# Substitutions in a minibinder against the Obg domain

The target is the Obg domain of the GTPase Obg from Baumannia cicadellinicola subsp. Homalodisca coagulata.

Target sequence: MKFIDEATIIVAAGDGGNGCISFRREKYIPFGPAEGGDGGNGGNVWLQADENLNTLIDYHFQHNFHAENGKHGQGKNFTGKCGKDLTIKVPIGTRVVDQNTNEILGDLIVHQQYLLVAKGGLRGLGNNHFKSSANCTPRKKTNGTKGEIRRLQLELILL

Starting minibinder sequence: MSARERRNRRAMLRTIEFLFRRLAEDGPGDEDAREKLESLIRQFSGPARRYLERVYRAVLAGAYSDEESMRRIREDAFRRFLQ

Modelled complex:
């Protein structure tokens, strides 16, 4: 009888940070030019095959994984920092299935093989991005998008 | 090539495309993207690996910055190396 191990995890990529609305403040000028910075992209979630792991047992006790959100943009055209990616290590021979779609995302069969399982959200744009010769004080920004969230079934199969 | 192997290669090529897009946007200083790309490309051999390495060097040099070019690279790789 072949040994089969399995676990279910929820992975959440980070959200993108929002753009900022900001104007340079100068004496005698109520609103100077736009200087709101962009946000940072949210962190991605990866799986990586690791030859030193032999079971999925840790994922029976920890089910939720979240990559870092991107930071919001700030004034003075400061771009928000991108969120850190999260890498989750699994044994060689792990199959990854999206439980919501029943799609097989991939098999991790080579040591150090990476699989992207959740994309981070895209950064929002600050009002500095929308400056033009016709309007140097736009009051427009965009928000970051949400990171992907997936419920994954991990199946350790004998090769 | 089995259906499982073809599916796995397709997944790896989609991951490589995502990383090429990220590297094109972030520039050559994105060491995390470069590390992951080099690891994944190393899993191919022969003409496929040489093609992916050529694209990688071009992306580092600033080529292939638009979405249509990246999609075509993935589709060309599927056509050339999975069938």
């Amino acid at each position: 009888m072949k040994f089969i191990d399995e676990a279910t995890i929820i992975v959440a990529a980070g959200d993108g940070g929002n753009g900022c609305i900001s104007f340079r403040r100068e004496k005698y000028i109520p609103f100077g030019p736009a200087e709101g910075g962009d946000g940072g992209n949210g962190g991605n979630v990866w799986l990586q095959a690791d030859e030193n792991l032999n079971t999925l047992i840790d994922y029976h006790f920890q089910h939720n994984f979240h990559a870092e959100n991107g930071k919001h943009g700030q004034g003075k055209n400061f771009t928000g920092k991108c969120g850190k990616d999260l890498t989750i290590k699994v044994p060689i021979g792990t199959r990854v299935v999206d439980q919501n779609t029943n799609e097989i995302l991939g098999d991790l069969i080579v040591h150090q093989q990476y699989l992207l399982v959740a994309k981070g959200g895209l950064r929002g744009l600050g009002n500095n991005h929308f400056k033009s010769s016709a309007n140097c004080t736009p009051r427009k920004k965009t928000n970051g998008t949400k990171g992907e969230i997936r419920r994954l079934q991990l199946e350790l199969i004998l090769l | 090539m089995s259906a499982r192997e073809r599916r796995n290669r397709r997944a790896m090529l989609r991951t490589i495309e995502f990383l090429f897009r990220r590297l094109a946007e972030d520039g050559p200083g994105d060491e995390d993207a470069r590390e992951k790309l080099e690891s994944l490309i190393r899993q191919f051999s022969g003409p496929a690996r040489r093609y992916l390495e050529r694209v990688y060097r071009a992306v580092l040099a600033g080529a292939y910055s638009d979405e249509e070019s990246m999609r075509r690279i993935r589709e060309d790789a599927f056509r050339r190396f999975l069938q």

The structures and binding effects described here, however plausible, were computed and not measured.

## Around the target's Trp46 and Asp107

The first mutant put arginine in place of the binder's Lys36 and was predicted to be severely damaging. In the starting design, which remained the parent, this helix 2 lysine lay against the target's Trp46 and Tyr114. The mutant could not be placed reliably on the target. Since arginine keeps the positive charge, its broader, flat tip may have fitted poorly beside these rings.

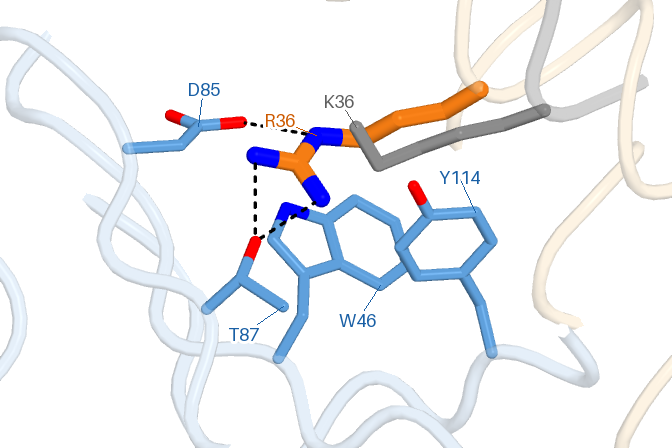
Arginine in place of Lys36 near the target's Trp46 and Tyr114, with the old side chain gray, the new one orange and target residues blue. Throughout, dashed lines are the polar contacts of just the one model drawn; the text counts only contacts that most of the models share.

Lysine in place of Asn8, on helix 1, was expected to reduce affinity and was not kept. The asparagine had touched the target's Asp107 and hydrogen-bonded to its backbone, whereas the mutant's binding mode was uncertain. A positive charge near an aspartate can look attractive, but lysine was probably too long to reproduce this close backbone contact.

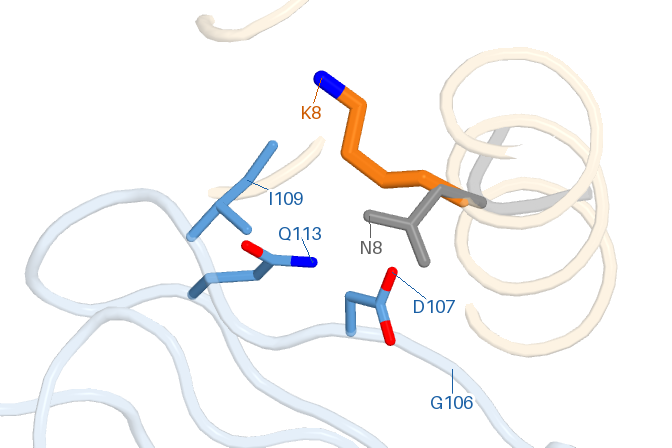
Lysine in place of Asn8, laid onto the parent's pose beside the target's Asp107, Ile109 and Gln113.

With asparagine in place of Thr15, also on helix 1, affinity was expected to be greatly enhanced. Threonine had simply rested against the target's Trp46. Asparagine preserved that contact and added a hydrogen bond to the backbone of the target's Leu116, while elsewhere the binder's Arg42 gained one to the target's Gln112. The amide, reaching further than threonine's hydroxyl, probably satisfied an exposed backbone group on the target's strand. This mutant became the parent.

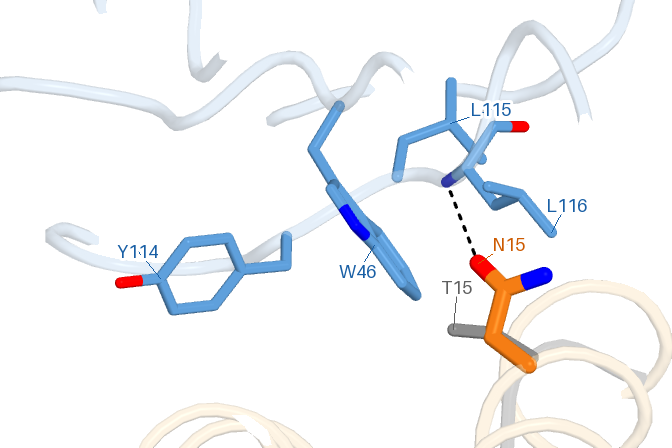
Asparagine in place of Thr15 beside the target's Trp46 and Leu116.

Serine in place of Asn8, arginine in place of Gln43 and arginine in place of Phe78 were together predicted to be advantageous. Ser8 retained the contact and backbone hydrogen bond with the target's Asp107, and also touched its Ile109 and hydrogen-bonded to its Gln113. Arg43 met the target's Val110 as glutamine had, and position 78, on helix 4, made no lasting contact with either side chain.

Along helix 1, Arg4 gained a hydrogen bond to the backbone of the target's Gly93 and was no longer close to the like charge of its Arg95. The binder's Glu5 and Met12 reached the target's Ile109 and Gln113, respectively. The small serine may have let the helix settle closer, although its share of the gain was not isolated. All three substitutions were carried forward.

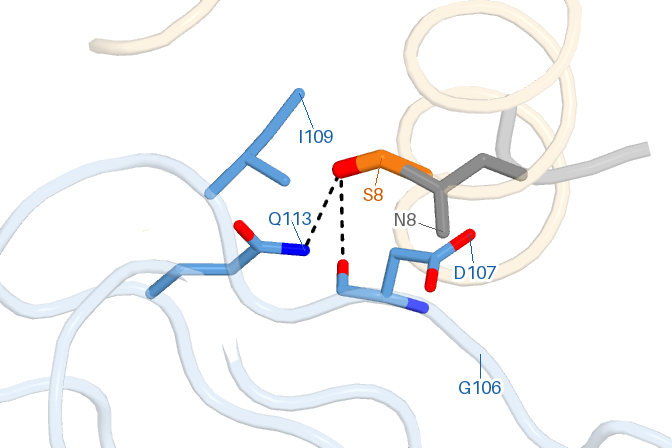
Serine in place of Asn8 among the target's Asp107, Ile109 and Gln113.

## The target's Tyr114 and the two ends of helix 1

A mutant with arginine in place of Ser39 and threonine in place of Ala48 was expected to reduce affinity sharply. In the parent, Ser39 on helix 2 hydrogen-bonded to the backbone of the target's Gln112 and lay against its Tyr114, while Ala48 on helix 3 had no steady contact. No dependable complex emerged, and the pair was dropped. Arginine may have been too long for serine's place, though an effect of Thr48 on the fold could not be excluded.

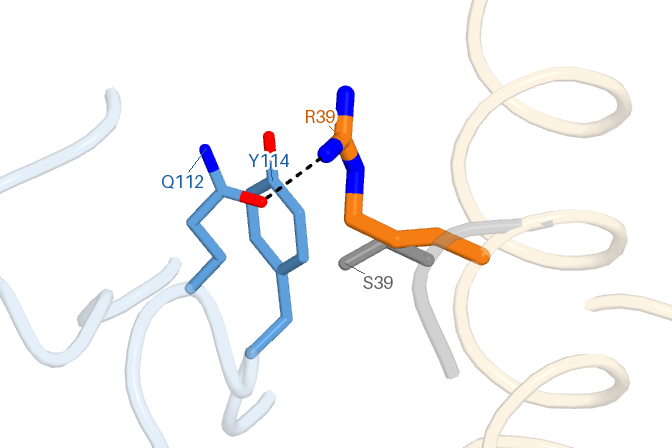
Arginine in place of Ser39 next to the target's Gln112 and Tyr114.

Phenylalanine in place of Arg4, glutamate in place of Leu19 and isoleucine in place of Arg22 were jointly predicted to be highly damaging. Arg4 had formed a salt bridge with the target's Asp107, touched its Ile157 and bonded to its Gly93 backbone. Further along helix 1, Leu19 had leaned on the target's Trp46 and Arg22 had paired with its Asp85. Nonpolar side chains cannot form salt bridges, and glutamate is a poor partner for an aromatic face, so any of the three could explain the uncertain placement. None was kept.

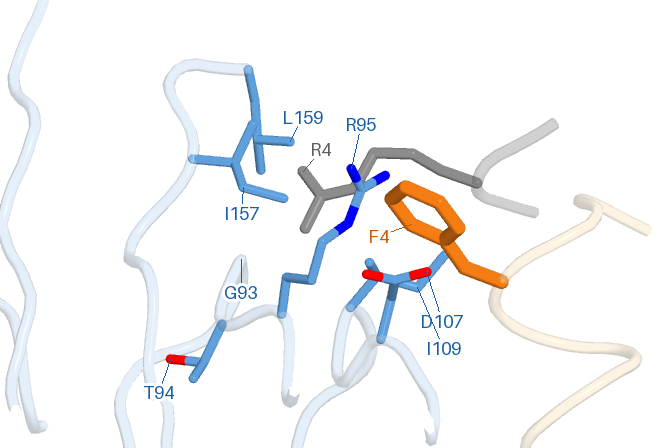
Phenylalanine in place of Arg4 near the target's Gly93, Arg95, Asp107 and Ile157.

A large predicted loss of affinity followed from leucine in place of both Glu35 and Lys36. Glu35 had touched and hydrogen-bonded to the target's Tyr114, and Lys36 had lain against that ring and the target's Trp46. Leucine often suits aromatic neighbors, but it offers neither glutamate's hydrogen bonding nor lysine's reach. That may be why the mutant found no well-defined position, and the parent was retained.

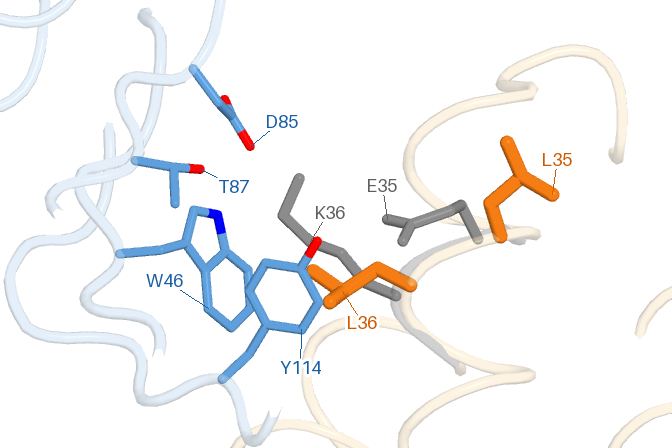
Leucines in place of Glu35 and Lys36, laid onto the parent's pose near the target's Trp46 and Tyr114.

Tyrosine in place of Leu19 was on its own predicted to be severely damaging. The leucine had rested on the target's Trp46, whereas the tyrosine mutant could not be docked with confidence and was discarded. Aromatic rings can stack well, but this site probably had too little room for a larger, rigid side chain.

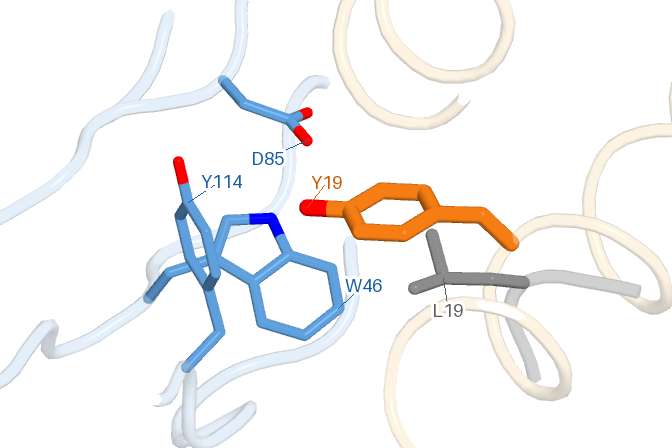
Tyrosine in place of Leu19 near the target's Trp46, Asp85 and Tyr114.

Affinity was expected to fall steeply with methionine in place of Arg4 and glutamate in place of Lys36. Methionine could mimic arginine's nonpolar stem, but not its salt bridge to the target's Asp107 or its side-chain hydrogen bonding. Glutamate shortened the side chain that had met the target's Trp46 and Tyr114, and put a negative charge near its Asp85. Either might account for the unresolved binding mode, and neither was adopted.

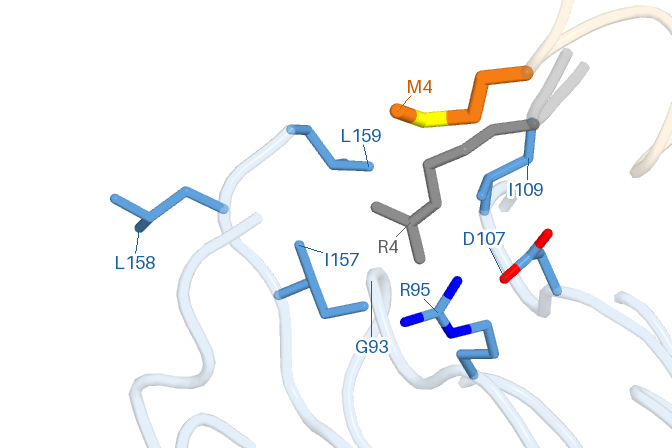
Methionine in place of Arg4, laid onto the parent's pose near the target's Gly93, Asp107 and Ile157.

## The target's backbone at Asp107, Gln112 and Leu116, and nearby side chains

Serine in place of Asn15, combined with phenylalanine in place of Ser39, was predicted to be damaging. Ser15 still touched the target's Trp46 but lost both the contact with its Leu116 and the backbone hydrogen bond there. Like threonine, it was probably too short. Phe39 lay against the target's Gln112 and Tyr114 without serine's hydrogen bond to the Gln112 backbone. Nonpolar contact apparently did not make up for the lost bonds, and the parent stayed.

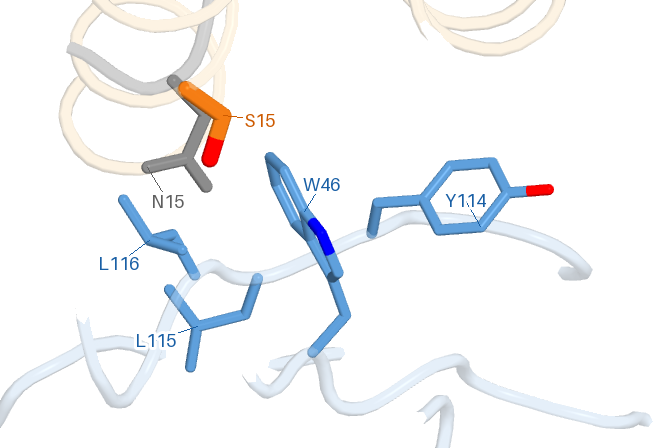
Serine in place of Asn15 beside the target's Trp46 and Leu116.

Putting phenylalanine in place of both Glu5 and Arg22 was expected to reduce affinity greatly. Glu5 had touched the target's Ile109, a reasonable neighbor for a ring, but Arg22 had supplied the salt bridge to its Asp85. The mutant lacked a trustworthy placement and was set aside. Loss of that charge pair was a plausible cause, although crowding at position 5 was also possible.

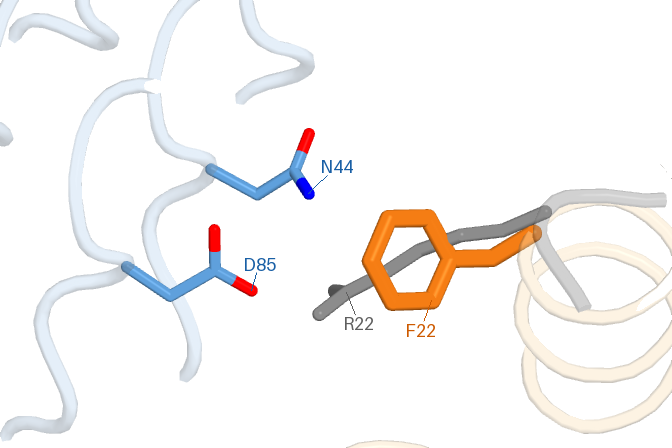
Phenylalanine in place of Arg22, laid onto the parent's pose near the target's Asn44 and Asp85.

The next mutant had asparagine in place of Ser8, arginine in place of Glu25 and asparagine in place of Arg43, and was expected to reduce affinity. The restored Asn8 kept serine's contacts with the target's Ile109 and Gln113 but no longer engaged its Asp107. Arg25 lost the salt bridge that glutamate had made with the target's Arg123, while Asn43 still met its Val110.

The binder's Arg4 also gave up its bond to the target's Gly93 and again approached its Arg95, and the binder's Glu5 left the target's Ile109. This partial reversal of the earlier gains supported a role for serine at position 8, though the charge reversal at 25 may have mattered too. The parent was unchanged.

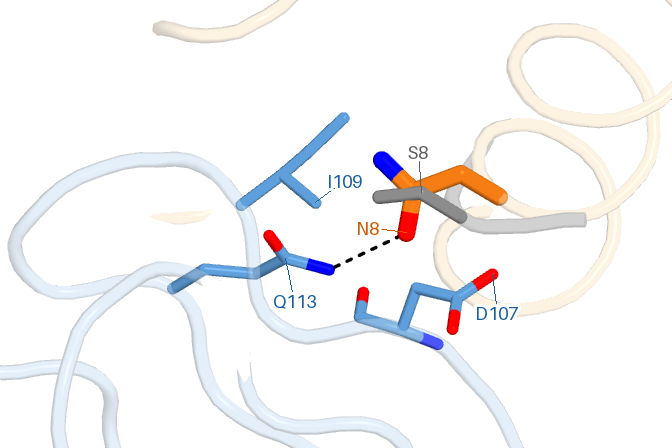
Asparagine in place of Ser8 among the target's Asp107, Ile109 and Gln113.

Histidine in place of Glu5, together with glutamine in place of Asn15, was predicted to be strongly damaging. The parent's contacts, from Glu5 to the target's Ile109 and from Asn15 to its Trp46 and Leu116, gave way to an uncertain complex. Glutamine carries the same amide as asparagine, but its extra methylene may have overshot the Leu116 backbone. Histidine's contribution could not be separated, and both were dropped.

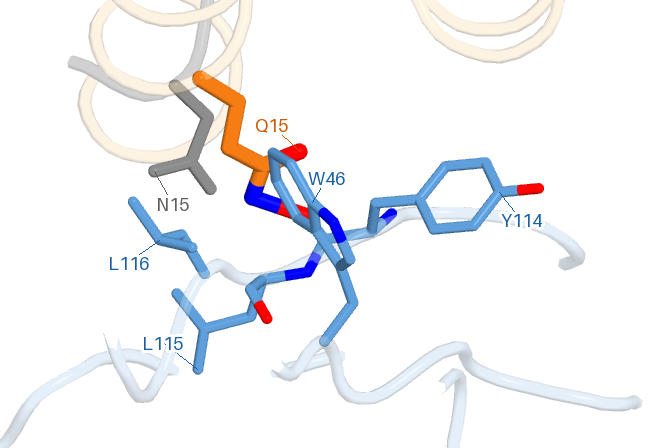
Glutamine in place of Asn15 beside the target's Trp46 and Leu116.

## From the target's Asp85 to the binder's outer helices

A major reduction in affinity was expected with leucine in place of Glu5, glutamate in place of Arg22 and phenylalanine in place of Leu40. Leucine seemed chemically compatible with the target's Ile109, which Glu5 had touched. Glu22, however, exchanged a salt bridge for likely repulsion from the target's Asp85, and Phe40 added bulk where leucine had met its Tyr114. The mutant had no reliable bound arrangement and was not retained.

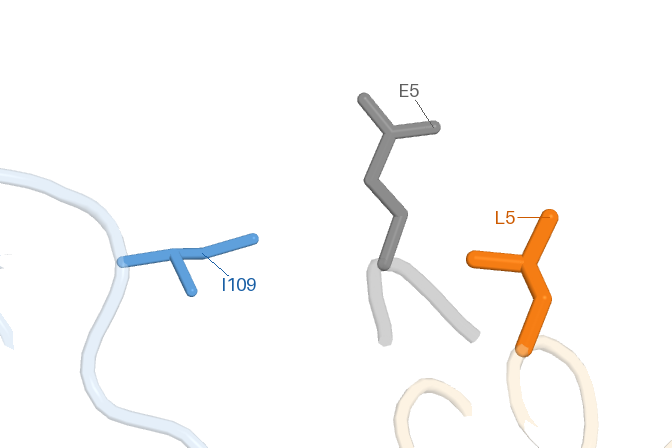
Leucine in place of Glu5, laid onto the parent's pose beside the target's Ile109.

Glutamate in place of Tyr51 and leucine in place of Phe81 were together expected to enhance affinity. Neither position, on helices 3 and 4 respectively, made steady contact with the target before or after, so the contacts did not explain the gain. An effect on the binder's own fold was possible. Both substitutions passed into the new parent.

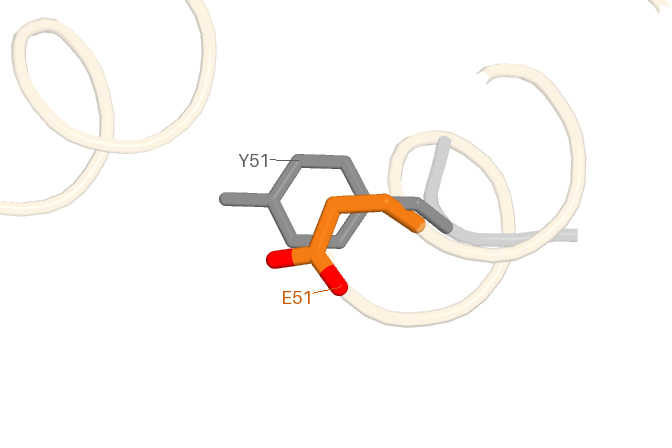
Glutamate in place of Tyr51, with no target residue close enough to be drawn.

Tyrosine in place of Leu19, histidine in place of Asp32 and phenylalanine in place of Lys36 were predicted to be very damaging as a set. Histidine removed a negative charge that had sat near the target's Asp85, which might have helped. Yet rings now replaced both Leu19, against the target's Trp46, and Lys36, against its Trp46 and Tyr114, and no convincing complex emerged. Tyr19 alone had already caused a large predicted loss, so little could be learned about the other two. None was carried forward.

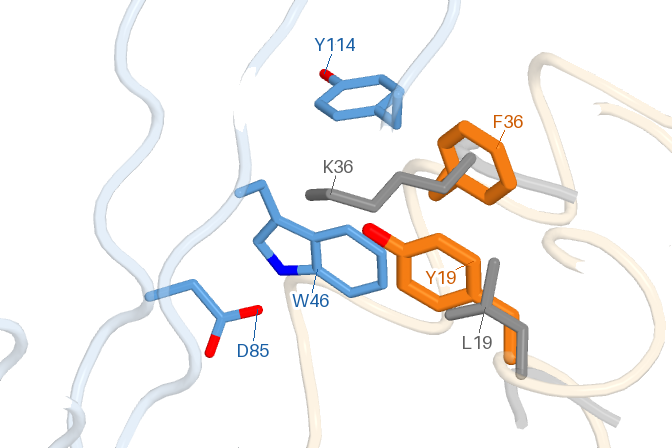
Phenylalanine in place of Lys36 and tyrosine in place of Leu19 near the target's Trp46, Asp85 and Tyr114.

## The interface as a whole

The best design differed from the start by Ser8, Asn15, Arg43, Glu51, Arg78 and Leu81. Its interface was modelled with confidence, and its predicted affinity was greatly enhanced.

Final sequence: MSARERRSRRAMLRNIEFLFRRLAEDGPGDEDAREKLESLIRRFSGPARRELERVYRAVLAGAYSDEESMRRIREDARRRLLQ

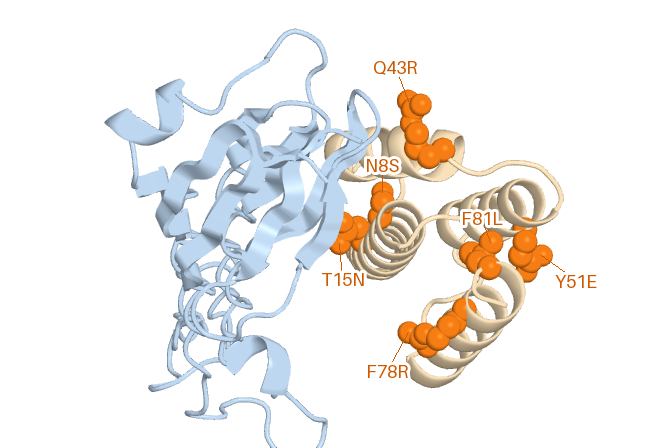
The whole final complex, with the target pale blue, the binder pale orange and the side chains that differ from the start as orange spheres.

The predictions favored polar side chains of the right length to reach the target's backbone. The clearest case was asparagine at binder position 15, bonding to the target's Leu116. Serine at 8 and serine at 39, bonding to its Asp107 and Gln112, followed the same pattern, though their support came largely from combined substitutions.

Around the target's Trp46, the favored design kept leucine at 19 and lysine at 36, which also met the target's Tyr114, along with the untested Phe18. Arginines at binder positions 4 and 22 paired with the target's Asp107 and Asp85, and every mutant lacking either fared much worse, always with other substitutions present.

The predictions argued most directly against lysine at 8, tyrosine at 19 and arginine at 36. More tentatively, they disfavored replacing Glu5, shortening or lengthening Asn15, enlarging Ser39, and trading salt bridges or backbone hydrogen bonds for nonpolar bulk.